Researcher: A lysine on a helix of our target, a DUF2799 domain-containing protein from Vibrio, faces aspartates on the starting nanobody.

The target sequence is MKNIEIKWTKKAAVICCVLALTACANTSEDYAKAGDWTSVGYSDGVKGKPHRTAGDFKGYDTVNVNDYAQGYLKGVKEYCNPNHAYQIGLSGNYYEGVCEGTPDSQKFRMEWQRGWSDSQLNK

The nanobody starts as QVQLVESGGGLVQAGGSLRLSCAASGYTDSIMWIGWFRQAPGKEREGVAAMFLLDGDTLYADSVKGRFTISRDKGKNTVYLQMDSLKPEDTATYYCAARLRSSSSRGKLQWGQGTQVTVSS

Co-folded model of the target and the binder:
Amino acid sequence: MKNIEIKWTKKAAVICCVLALTACANTSEDYAKAGDWTSVGYSDGVKGKPHRTAGDFKGYDTVNVNDYAQGYLKGVKEYCNPNHAYQIGLSGNYYEGVCEGTPDSQKFRMEWQRGWSDSQLNK
Amino acid sequence: QVQLVESGGGLVQAGGSLRLSCAASGYTDSIMWIGWFRQAPGKEREGVAAMFLLDGDTLYADSVKGRFTISRDKGKNTVYLQMDSLKPEDTATYYCAARLRSSSSRGKLQWGQGTQVTVSS
């Protein structure tokens, strides 16, 4: 616990400086290198990527899995808005099924499929 | 693996209430949310309600808002669906399903066996 608190305080200060310098173009790997696991999770969720598992975290020295999960949940809730699904499909972005299990998931999947089909007509 | 067992279904008159339970067991730390679904004969399965287990936030289908409430036991992996003001159109087999965090099971849900709810007029 004490080591986590000390690292969190130092990481928070580093994250603020890095975010101020790179806010316009950060990738999820940039957030991971900065130790900002909330932003890593959010980036994955908002893009509709699957939740990372233990194997996906190998190669990192420190991972805050709770921060990742909280960021991921926030991102996936934004992604799973059915009103966005047509445009996601139209853009050629594959639906990985991350919204399944919610009441609106059928509407999301149907709207995504409609956009996806329209995107194939303009190939 | 995660196992889900529903209970609490039955026959009830319109305007009545039932409470369904979904008990989760196994590797339950992998569950991101639990949802309730229903399927009437000859119709497609539809989502009813869901709860995000990390923050307790809930979602409802428009057809059940104000009548159904999803909740959970504190410290347990049991999720409930309180169904009030039941209508004959609520007659269906009700299923709970869990969305798991897993790279090998993208989009796949773990399903319970279902419990029958019949609402007579």
């Amino acid at each position: 616990m004490k080591n986590i608190e000390i690292k969190w305080t130092k990481k928070a200060a580093v994250i603020c400086c890095v975010l101020a310098l790179t806010a316009c173009a950060n990738t999820s790997e940039d957030y991971a290198k900065a130790g900002d696991w909330t932003s890593v999770g959010y980036s994955d969720g908002v893009k509709g990527k699957p939740h990372r598992t233990a194997g996906d975290f190998k190669g990192y020295d420190t991972v805050n899995v709770n921060d990742y999960a909280q960021g991921y949940l926030k991102g996936v809730k934004e992604y799973c808005n059915p009103n966005h699904a047509y445009q996601i499909g139209l853009s050629g972005n594959y639906y990985e099924g991350v919204c399944e299990g919610t009441p609106d998931s059928q509407k999301f999947r149907m709207e995504w499929q409609r956009g996806w089909s329209d995107s194939q007509l303009n190939k | 693996q995660v196992q889900l067992v529903e209970s609490g279904g039955g026959l009830v008159q319109a305007g009545g209430s039932l409470r369904l339970s979904c008990a989760a067991s196994g590797y339950t730390d992998s569950i991101m949310w639990i949802g309730w679904f229903r399927q009437a004969p000859g119709k497609e399965r539809e989502g009813v309600a869901a709860m995000f287990l990390l923050d307790g936030d809930t979602l409802y289908a428009d057809s059940v808002k104000g009548r159904f409430t999803i909740s959970r036991d504190k410290g347990k992996n049991t999720v409930y669906l309180q169904m009030d003001s039941l209508k004959p159109e609520d007659t269906a087999t009700y299923y709970c399903a869990a969305r798991l965090r897993s790279s090998s099971s993208r989009g796949k849900l773990q399903w319970g066996q279902g419990t029958q709810v019949t609402v007579s007029s």

How do they meet?

Modeller: All the structures and outcomes here are computed predictions about the interface, not measurements. That lysine is the target's K77, and the binder's CDR2 covers it along with nearby L73. CDR1, CDR3 and some framework residues meet the target loops around H51 and G101. Each mutant carries substitutions in the template, meaning the best binder so far.

Researcher: What does L54→M + D55→E do?

Modeller: The modelled interface deteriorates sharply. In the template's CDR2, L54 rests against target A69, Q70 and L73, while D55 forms a salt bridge with K77. The mutant has no reliable pose, so I can only infer that longer side chains may fit this helix poorly.

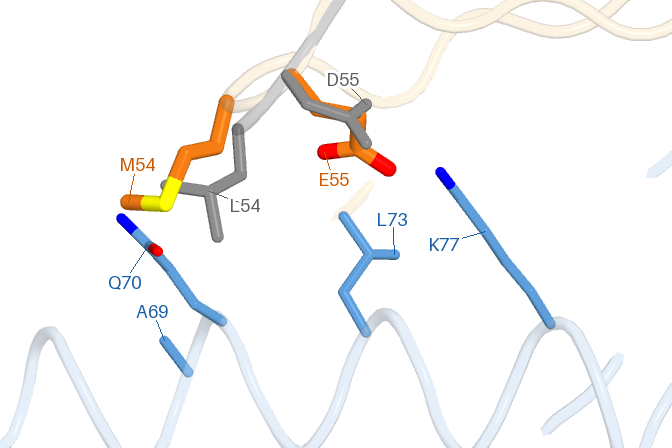
L54→M + D55→E overlaid on the template's pose, with old side chains gray, new ones orange, and target A69, Q70, L73 and K77 blue. Here and below, any dashes link polar atoms that lie close in one sampled model; the discussion ignores those that don't recur across predictions.

Researcher: And M32→Y + R99→T?

Modeller: This is expected to be a much weaker binder. M32 in CDR1 lies against target H51 and Y72, whereas R99 in CDR3 only grazes the loop around V98. The mutant cannot be placed with confidence, and either substitution could be responsible.

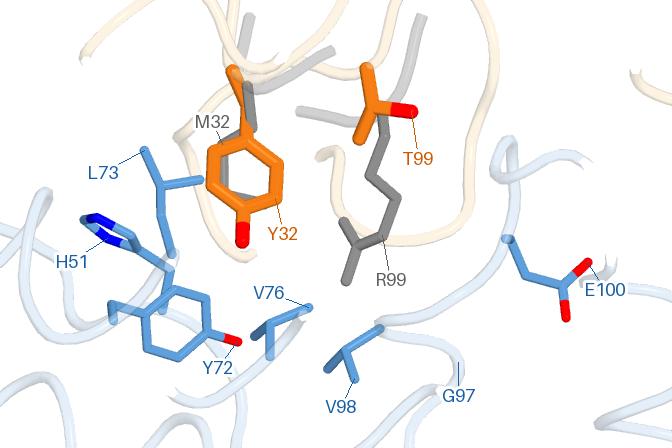
M32→Y + R99→T with target H51, Y72 and V98.

Researcher: What about G107→F?

Modeller: The modelled interface improves, and this becomes the template. The CDR3 glycine hardly reaches the target, but phenylalanine contacts its K49, P50, E96, G97 and V98. The ring probably helps by covering surface across both loops. Binder W33 also gains a hydrogen bond to the target's G101 backbone.

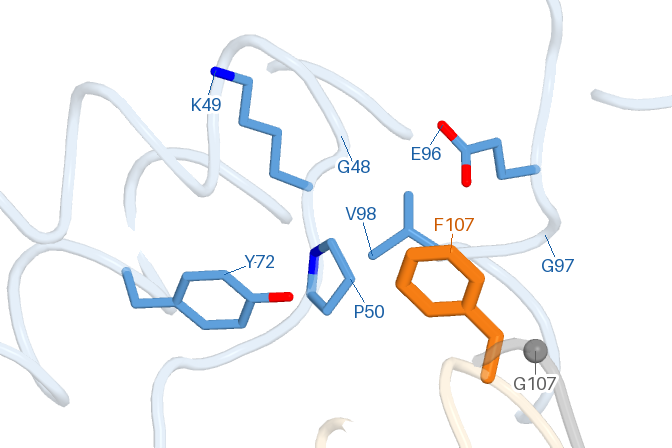
G107→F with target K49, P50, E96, G97 and V98.

Researcher: How does R101→Y + S103→R fare?

Modeller: A far weaker binder is expected. In CDR3, the tyrosine keeps target H51 and adds Y72, and the new arginine forms a salt bridge with target D56. Binder F107 loses target K49, but these mostly richer contacts don't explain the decline.

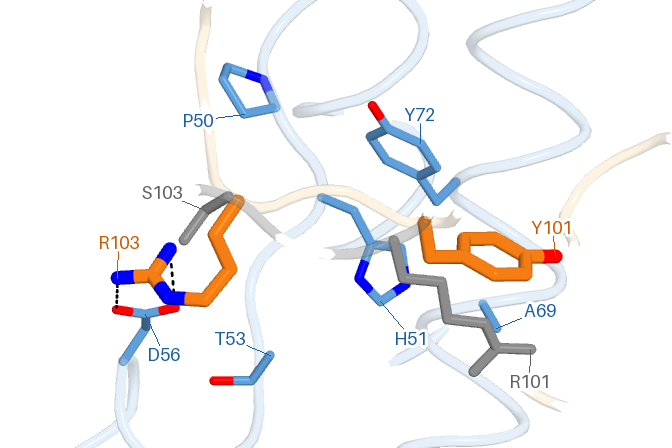
R101→Y + S103→R with target H51, T53, D56 and Y72.

Researcher: What happens with R99→K?

Modeller: The modelled interface deteriorates badly. The arginine only brushes target Y72, V98 and E100, and lysine preserves its charge, yet no dependable pose emerges. The contacts offer no clear reason.

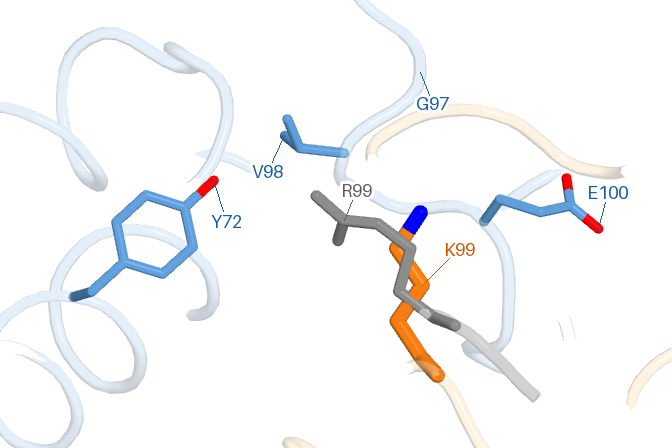
R99→K with target Y72, G97, V98 and E100.

Researcher: And L59→F + R101→K?

Modeller: That mutant is expected to bind much more weakly. L59 in CDR2 sits against target T102 and P103, and R101 against target H51. A rigid ring might crowd the leucine's site, but the pose is uncertain and the effects aren't separated.

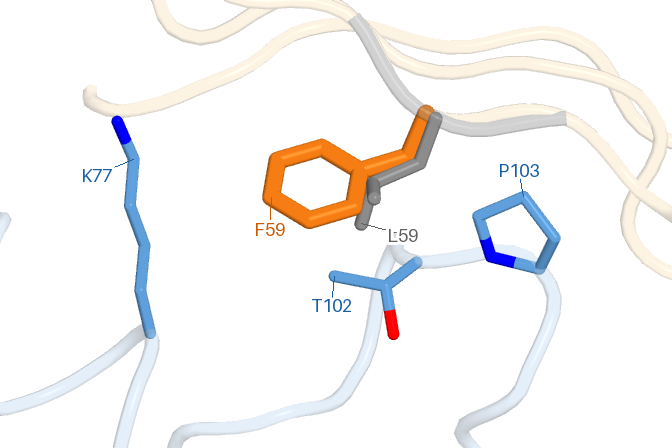
L59→F with target K77, T102 and P103.

Researcher: What comes of R99→E + F107→A?

Modeller: The modelled interface deteriorates greatly, leaving no trustworthy pose. Alanine removes the ring spanning the target loops, and glutamate would bring negative charge near target E100. Either could hurt.

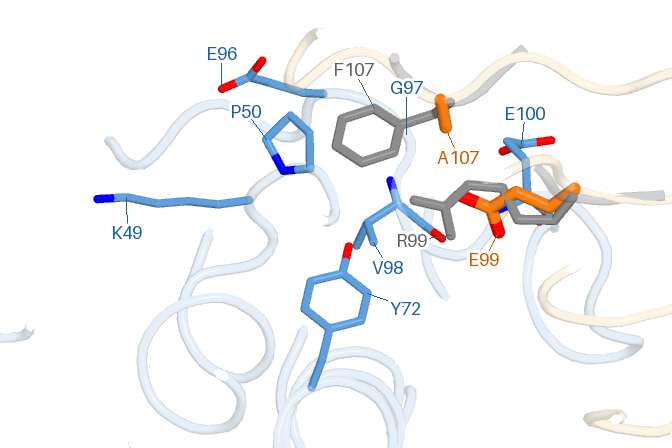
R99→E + F107→A overlaid on the template's pose, with target P50, E96, V98 and E100.

Researcher: How about F52→L + R106→Y?

Modeller: It is expected to be a far weaker binder. In CDR2, leucine keeps target L73 but loses K77, and D55's salt bridge to that lysine disappears. In CDR3, tyrosine trades the arginine's salt bridge with target E96 for contact with P50, G97, V98 and the H51 backbone. The new packing may not repay the lost charge pairing.

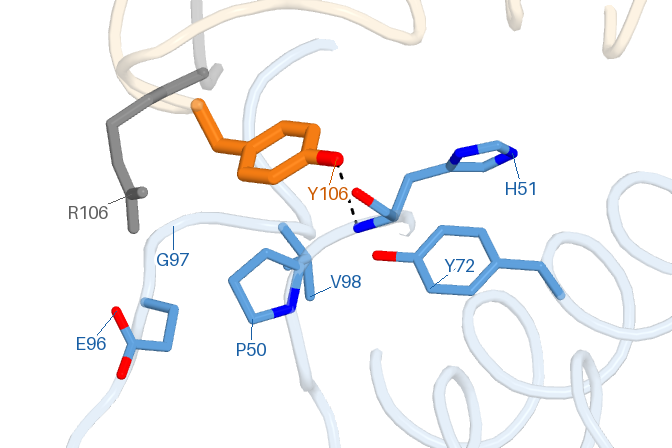
R106→Y with the old binder overlaid on the new pose, beside target P50, H51, E96 and V98.

Researcher: What does R99→K + R101→K give?

Modeller: It is expected to be a stronger binder, and both lysines join the template. K99 hydrogen-bonds to the target's G97 backbone and leans on V98, while K101 retains target H51. Binder F107 gains target Y95 and leaves K49 and P50. Since R99→K alone fares poorly, any benefit from K99 seems to depend on its partner substitution.

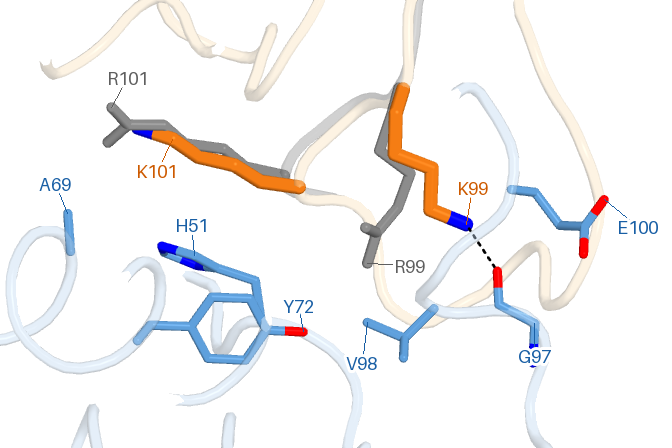
R99→K + R101→K with target H51, G97 and V98.

Researcher: And W33→Y + D57→M?

Modeller: Here the modelled interface deteriorates severely, with no settled pose. The template's W33 contacts target V76, V98, G101 and T102 and hydrogen-bonds to the E100 backbone. Its D57 forms a salt bridge with target K77, which methionine cannot make. Either change might account for the result.

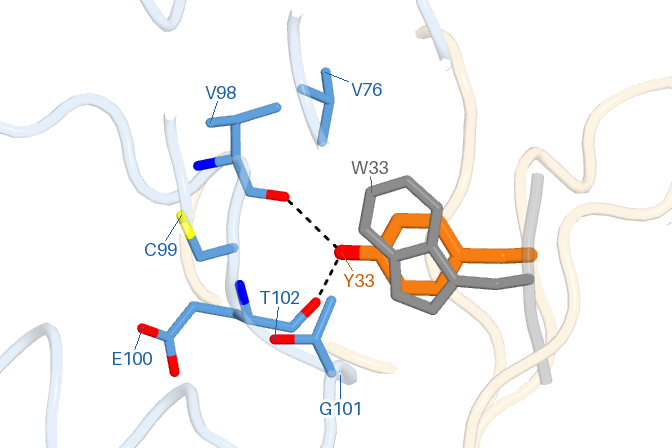
W33→Y with target V76, V98, E100, G101 and T102.

Researcher: What about D55→S + L109→I?

Modeller: Much weaker binding is expected. Serine removes a charge facing target K77, and isoleucine moves the branch point of a CDR3 side chain lying on target E100 and G101. Both are plausible costs, though the mutant's placement is unreliable.

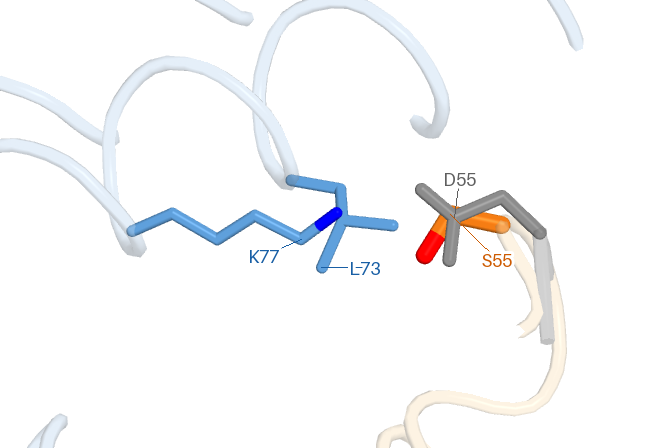
D55→S overlaid on the template's pose, with target L73 and K77.

Researcher: How does F52→Y do?

Modeller: The modelled interface is essentially unchanged, so the template stays. Either ring lies against target L73 and K77, suggesting that the hydroxyl is tolerated but adds little.

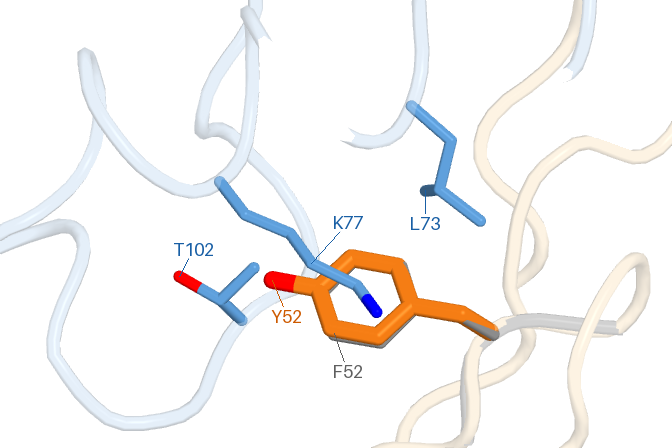
F52→Y with target L73, K77 and T102.

Researcher: And M32→S + L109→N?

Modeller: This is expected to be a much weaker binder, and its pose is unresolved. Polar side chains replace the methionine on target H51 and Y72 and the leucine on target E100 and G101, probably sacrificing nonpolar packing.

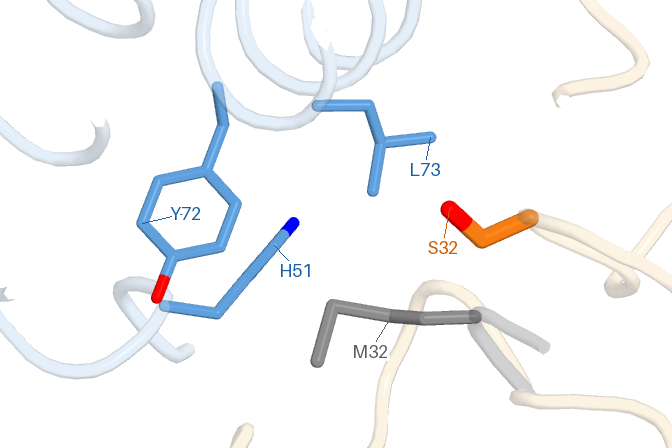
M32→S with target H51, Y72 and L73.

Researcher: What follows from A50→E + D55→G?

Modeller: The modelled interface deteriorates steeply, without a convincing pose. Binder A50 just skims target G101, T102 and P103, where a larger, charged residue may not fit. Glycine also gives up D55's salt bridge to target K77.

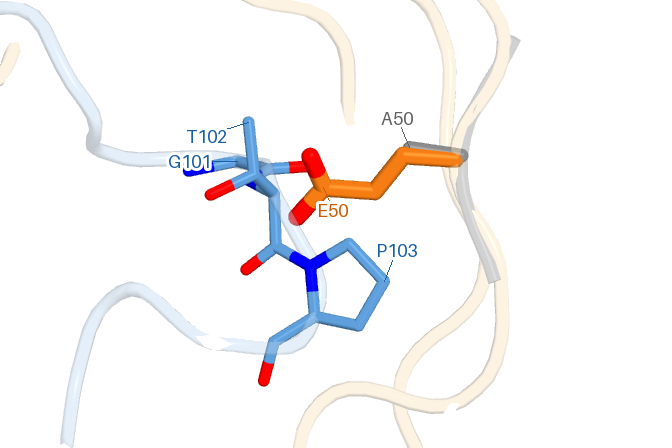
A50→E overlaid on the template's pose, with target G101, T102 and P103.

Researcher: What about D55→G + K99→R?

Modeller: A far weaker binder is expected. G55 makes no stable target contact, binder D57 loses its salt bridge to target K77, and binder L54 leaves target L73. R99 keeps the hydrogen bond to target G97 but not the V98 contact. A loosened CDR2 is a plausible cause, although the arginine may contribute.

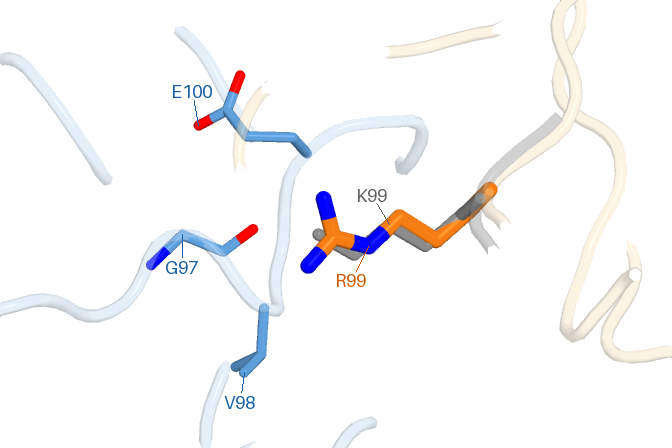
K99→R with target G97, V98 and E100.

Researcher: And F52→N + D55→Q?

Modeller: The modelled interface deteriorates heavily. Neutral amides replace the ring and the charge that meet target L73 and K77. That probably undermines the hold on the helix, but there is no reliable pose to inspect.

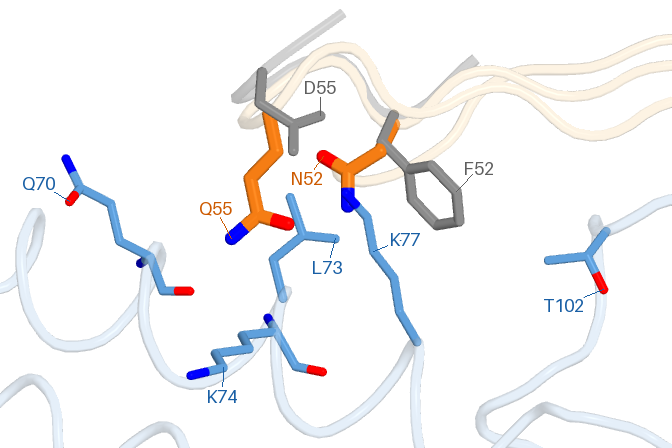
F52→N + D55→Q overlaid on the template's pose, with target L73 and K77.

Researcher: How does W33→L + F52→Y fare?

Modeller: The modelled interface improves, making this the template. Y52 keeps target L73 and K77, L33 retains only G101 among the tryptophan's target partners, and binder M32 loses target H51. F52→Y alone is neutral, which points to W33→L, at least alongside Y52. The thinner contacts don't explain the gain.

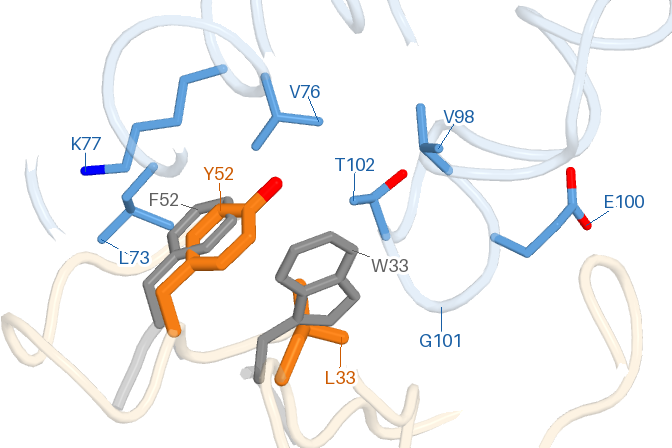
W33→L + F52→Y with target L73, V76, K77 and G101.

Researcher: Which design is best overall?

Modeller: The one carrying W33→L + F52→Y + R99→K + R101→K + G107→F. It has a confidently predicted interface and is expected to be a much stronger binder than the starting nanobody.

Its sequence is QVQLVESGGGLVQAGGSLRLSCAASGYTDSIMLIGWFRQAPGKEREGVAAMYLLDGDTLYADSVKGRFTISRDKGKNTVYLQMDSLKPEDTATYYCAAKLKSSSSRFKLQWGQGTQVTVSS

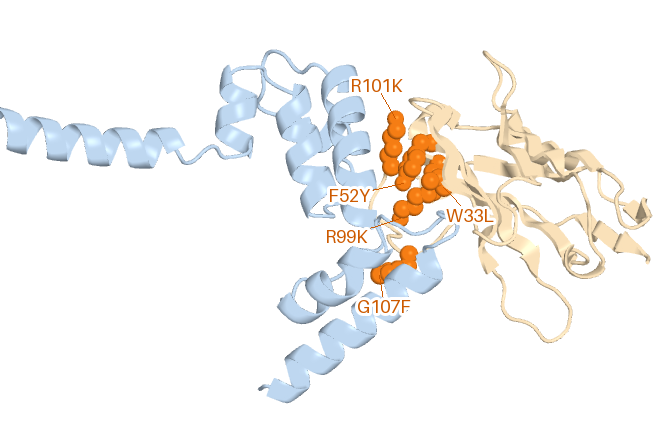
The whole final complex, with the target pale blue, the binder pale orange, and side chains that differ from the start as orange spheres.

Researcher: So what does this target want from a binder?

Modeller: Along the target helix, the predictions favor an aromatic ring at binder position 52 and leucine at 54 against L73, with aspartates at 55 and 57 pairing with K77. Over the target loop from Y95 to E100, they favor phenylalanine at binder position 107, and lysine at 99 when 101 is also lysine. Leucine suits position 33, beside target G101.

The best model also keeps binder R106 paired with target E96, and nonpolar side chains at 32, 59 and 109. The evidence for these, as for 54, 55 and 57, comes only from paired substitutions. With that caution, the predictions favor avoiding loss of the charges around target K77, polar replacements at the packing positions, and choosing a side chain merely because it makes more contacts.